User: The target is a FeoA family protein from Aminobacterium: MMPLSFVREGAVVKVENLAGGMSFRKRMAELGLLPGSVFTVLRTGGGPFLLKIGETRLALGQGVGNRIFVREI

The starting antibody Fv, numbered sequentially along each chain, is: VH: QVQLVQSGAEVKKPGASVKVSCKAFGYTFTASIIHWVRQAPGQGLEWVGWIFPNVGFTNYAQKFQGRVTMTRDTSISTAYMELSRLRSDDTAVYYCARVTSPTRAMDIWGQGTMVTVSS VL: DIQMTQSPSSVSASVGDRVTIACRASESVKEKLNWYQQRPGKAPQLLIYAASNLQSGVPSRFSGSGSGTDFTLTINSLQPEDFATYYCQQNFSETSTFGGGTKLEIK

Expert: All structures and binding effects here are computed, with nothing measured in the lab.

User: The first round is VH R104E. The arginine lies against target M2 and hydrogen-bonds to the backbone of target F6. What happens?

Expert: Predicted binding is about the same, so the start remains the reference, the design each mutation is made from and compared with. Glutamate keeps the M2 contact without the hydrogen bond, suggesting that this bond contributes little.

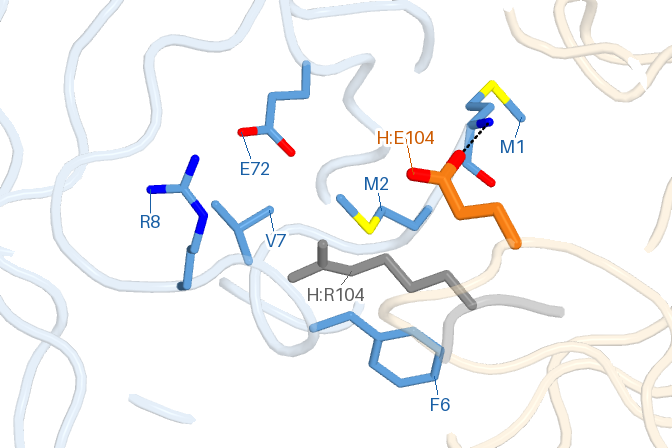
VH R104E near target M2, F6 and R8, with the old side chain gray, the new one orange and target residues blue. In every panel, a dashed line is a polar contact in that particular model; the discussion ignores those that don't recur across predictions.

User: What about VH F52I? This ring sits among target P3, F6, N66 and F69.

Expert: The variant is predicted to bind far more weakly, and F52 stays. No reliable pose emerges, but a branched aliphatic side chain probably cannot replace a flat ring among proline and aromatic neighbours.

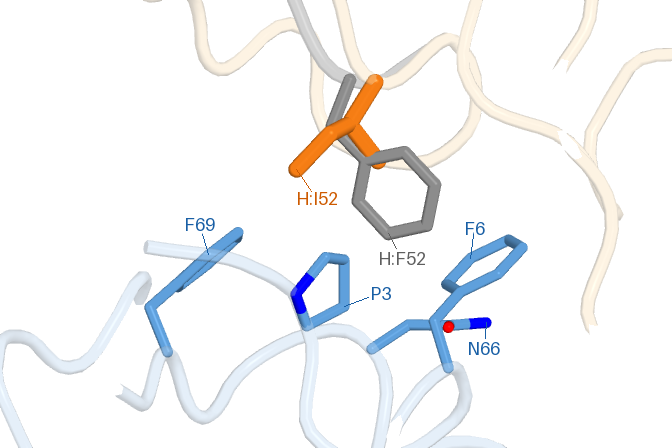
VH F52I with target P3, F6, N66 and F69.

User: And VH F52A, at the same site?

Expert: It too is predicted to bind far more weakly and is dropped. Its placement is uncertain, though a lone methyl would presumably leave the ring's space empty.

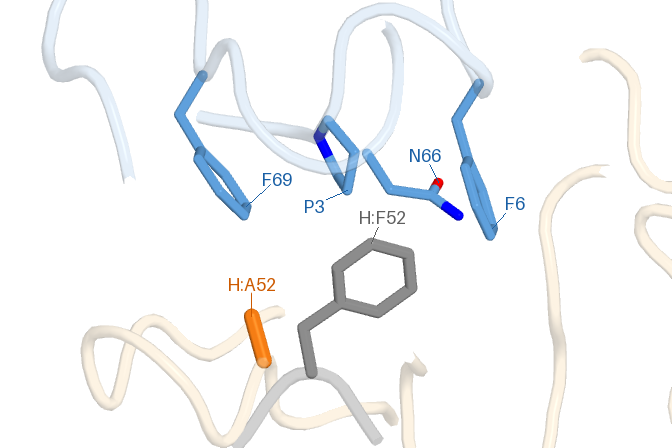
VH F52A with target P3, F6, N66 and F69.

User: VL E94 touches target M1 and lies near target E16. How does VL E94T fare?

Expert: It is predicted to bind far more tightly and becomes the reference. Threonine rests against E16, while VL F92 loses its contact with target R71. The likely gain is relief of repulsion between two glutamates, with a small neutral residue now able to sit beside the acid.

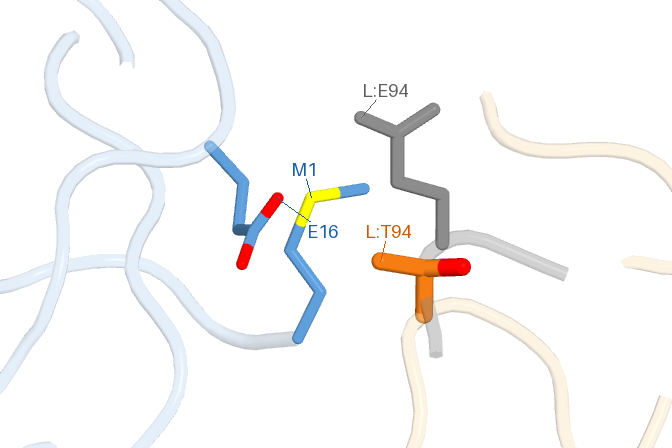
VL E94T with target M1 and E16.

User: VH A31 only grazes target F6. What does VH A31S do?

Expert: Modelled binding hardly changes, and the reference keeps alanine. Serine is just as marginal a contact, so its hydroxyl seems to find nothing useful to do.

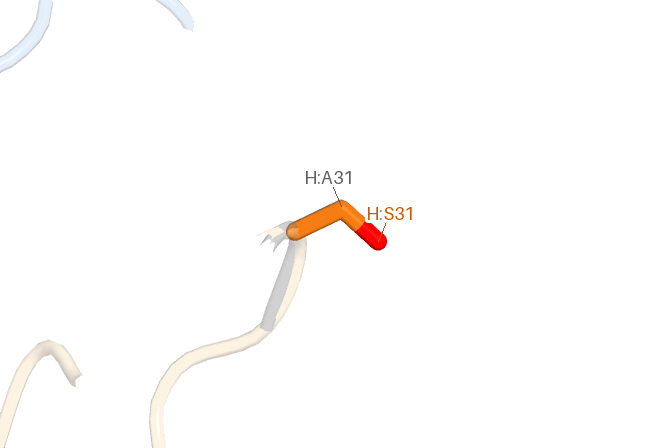
VH A31S, with no target residue near enough to be drawn.

User: VH F57 covers target N17, A19 and F69. What comes of VH F57E?

Expert: The prediction is that it binds far more weakly, so F57 is retained. Glutamate hydrogen-bonds to N17 and still meets F69, but leaves A19. Contacts of VL K32 with target E72 and VL T94 with target E16 also loosen. A hydrogen bond probably cannot repay the cost of putting a charge on this largely nonpolar patch.

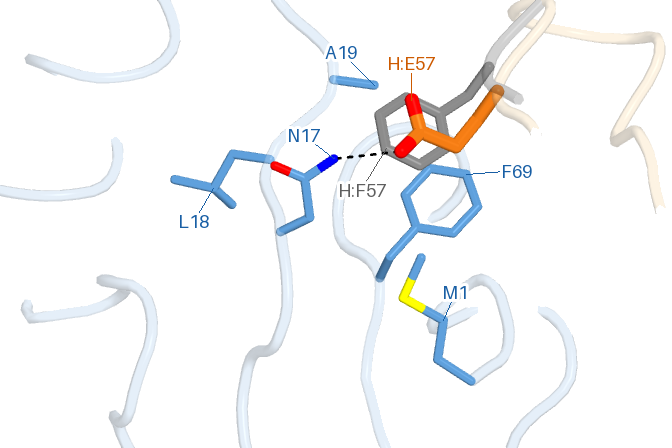
VH F57E with target N17, A19 and F69.

User: How about VH S32L, where the serine just brushes target F6?

Expert: This mutant is predicted to bind far more weakly and is set aside. It yields no dependable structure of the complex. Leucine may be too bulky for this spot in CDR-H1, but no contacts confirm that.

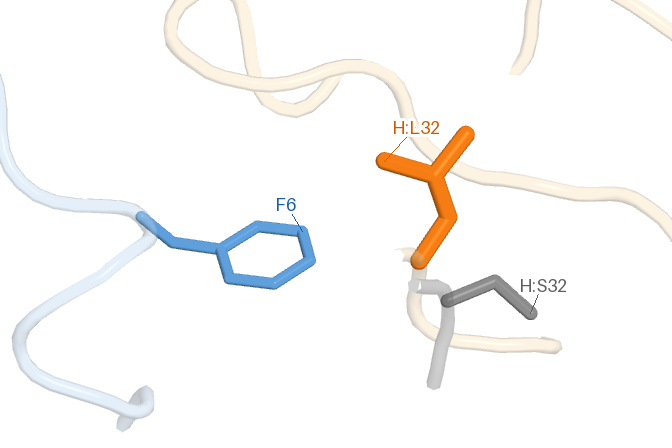
VH S32L with target F6.

User: Next door, VH I33 rests on target P3 and F6. What does VH I33L give?

Expert: Predicted to bind more tightly, it joins VL E94T in the reference. Leucine touches the same residues, and VH R104 now lies against target R8 despite their like charges. The contacts do not clearly explain the gain, though moving the branch point outward may improve the fit.

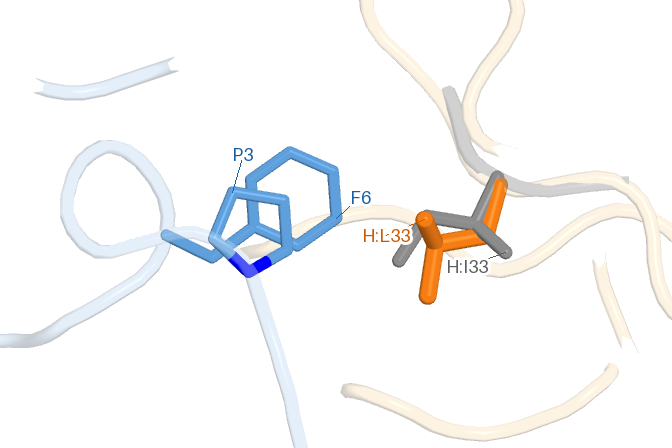
VH I33L with target P3 and F6.

User: VL S93 shares a backbone-to-backbone hydrogen bond with target M1. What happens with VL S93G?

Expert: The glycine version is predicted to bind far more weakly, so serine stays. The hydrogen bond survives, but packing is lost between VH R104 and target R8, VL K30 and target I73, and VL K32 and target E72. Glycine's flexibility may unsettle CDR-L3 and shift how the antibody sits.

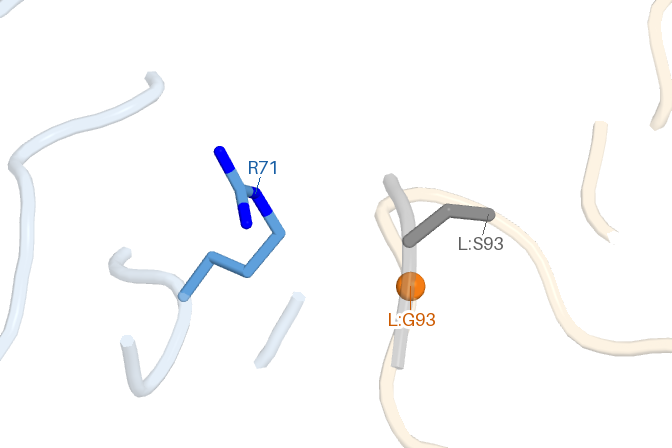
VL S93G with target R71.

User: Back at the ring among target P3, F6, N66 and F69, what about VH F52M?

Expert: With methionine, the antibody is predicted to bind far more weakly, and the reference stands. The pose is unresolved. A flexible hydrophobic chain apparently cannot substitute for a rigid aromatic face.

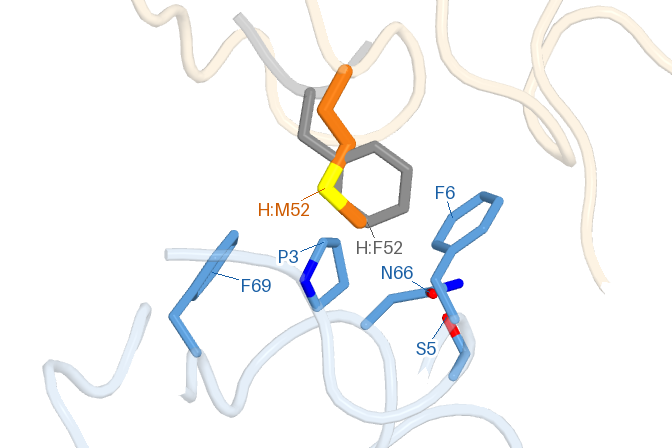
VH F52M with target P3, S5, F6, N66 and F69.

User: And VH F52V, facing the same neighbours?

Expert: Valine is also predicted to bind far more weakly and is not kept. It gives no trustworthy pose either. Isoleucine, alanine, methionine and valine all lack the ring, which suggests that its shape matters beyond simple hydrophobicity.

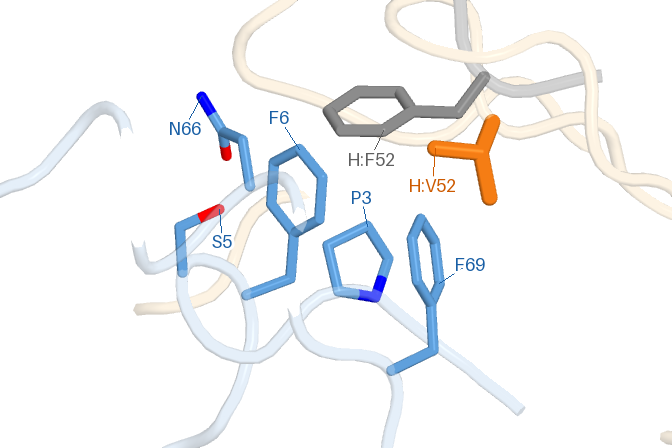
VH F52V with target P3, S5, F6, N66 and F69.

User: In CDR-H3, VH S101 contacts target F6. How does VH S101K do?

Expert: It is predicted to bind more tightly and enters the reference. Lysine keeps the F6 contact and hydrogen-bonds to the backbone of target S5, probably thanks to its longer reach. The close approach of like charges on VH R104 and target R8 also disappears, which may help.

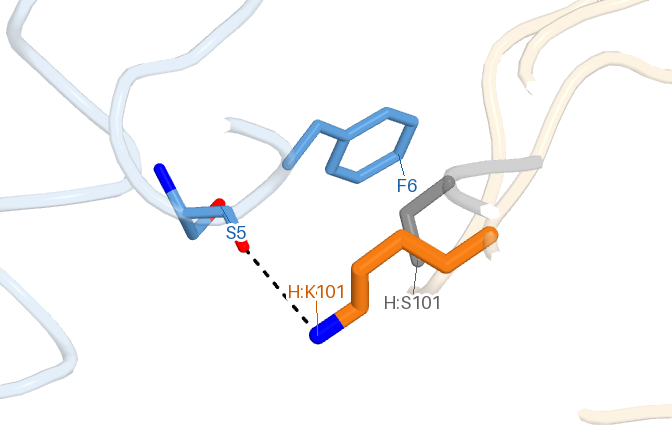
VH S101K with target S5 and F6.

User: With that lysine engaging target S5 and F6, what does VH K101Q do?

Expert: The glutamine variant is predicted to bind more weakly, so lysine remains. Glutamine makes the same hydrogen bond and packing contact, leaving the difference unexplained. Lysine's charged tip may be the better partner for a backbone carbonyl.

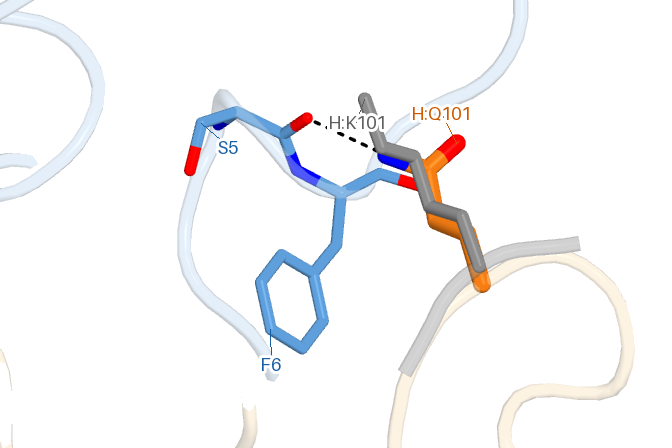
VH K101Q with target S5 and F6.

User: VL N91 scarcely reaches target M1. What about VL N91T?

Expert: It is predicted to bind about as tightly as the reference and is not adopted. Threonine also only skims M1, so neither residue seems to contribute much directly.

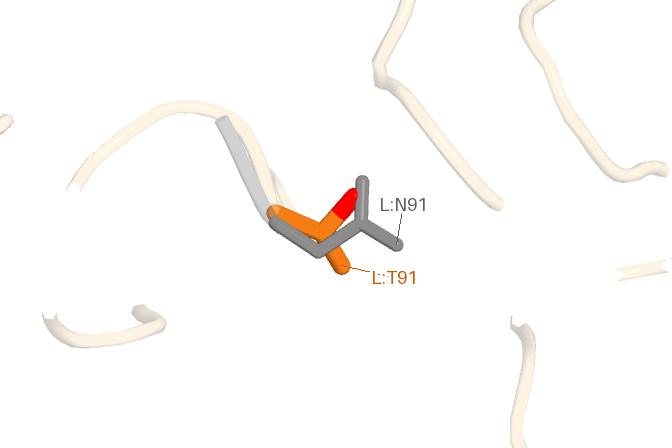
VL N91T, with no target residue near enough to be drawn.

User: VH N54 lies against target N66 and hydrogen-bonds to it. What follows from VH N54R?

Expert: This round leaves predicted binding essentially unchanged, and asparagine stays. Arginine touches N66 without the hydrogen bond, so that bond appears dispensable or is offset by the new packing.

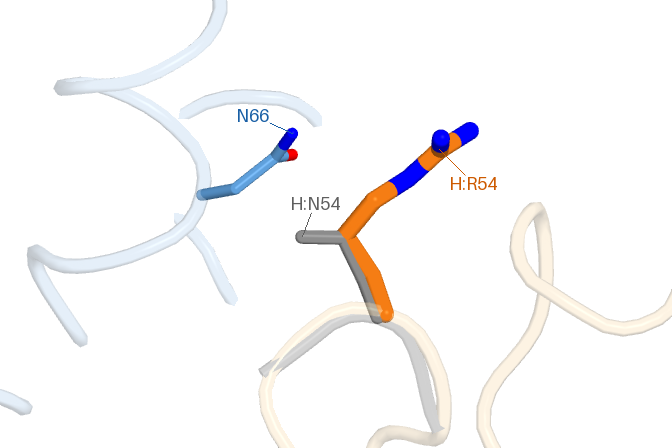
VH N54R with target N66.

User: And VH F57I, replacing the ring over target N17, A19 and F69?

Expert: That design is predicted to bind more weakly, so the reference keeps phenylalanine. Isoleucine holds A19 and F69 but loses N17, while target N66 loses its hydrogen bond to VH N54 and its contact with VH V55. Staying nonpolar may explain why the penalty is milder than with glutamate, yet the broader ring seems to fit best.

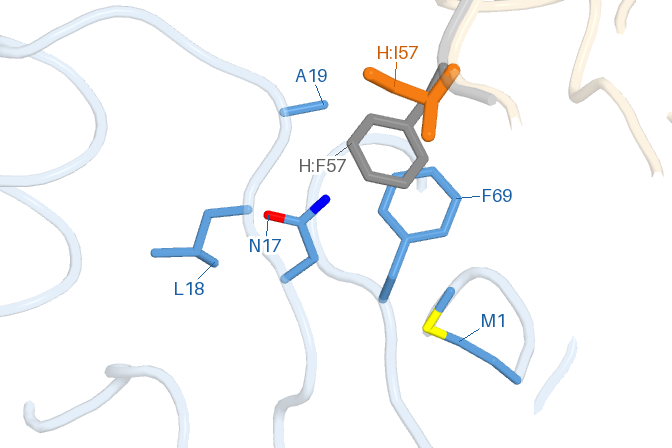
VH F57I with target N17, A19 and F69.

User: Which design comes out ahead overall?

Expert: The one carrying VL E94T, VH I33L and VH S101K. It is predicted to bind far more tightly than the start, with a confidently modelled interface.

Its sequence is: VH: QVQLVQSGAEVKKPGASVKVSCKAFGYTFTASLIHWVRQAPGQGLEWVGWIFPNVGFTNYAQKFQGRVTMTRDTSISTAYMELSRLRSDDTAVYYCARVTKPTRAMDIWGQGTMVTVSS VL: DIQMTQSPSSVSASVGDRVTIACRASESVKEKLNWYQQRPGKAPQLLIYAASNLQSGVPSRFSGSGSGTDFTLTINSLQPEDFATYYCQQNFSTTSTFGGGTKLEIK

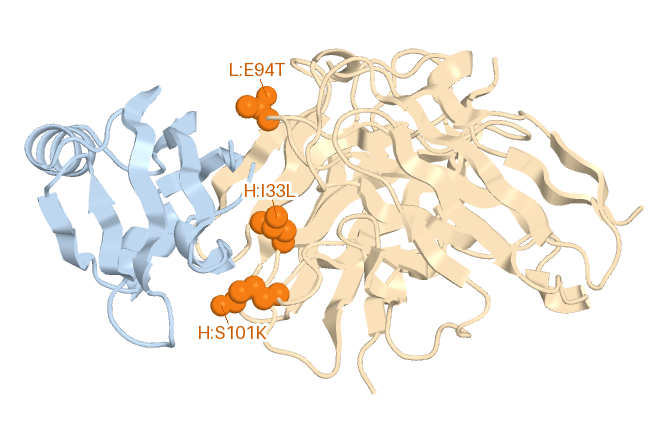
The final complex, with the target pale blue, the binder pale orange and side chains that differ from the start as orange spheres.

User: What does this target want from a binder?

Expert: The predictions favor a nonpolar core with aromatic rings: VH F52 among target P3, F6, N66 and F69, and VH F57 over target N17, A19 and F69. Beside these, they prefer leucine at VH 33 against target P3 and F6, and lysine at VH 101 reaching the backbone of target S5. In VL, they favor serine over glycine at 93 and a small neutral threonine at 94.

They argue against an acid beside target E16 or at VH 57, aliphatic replacements for either ring, and leucine's bulk at VH 32. The substitutions tried at VH 31, 54 and 104 and at VL 91 make little predicted difference, even where a hydrogen bond is lost.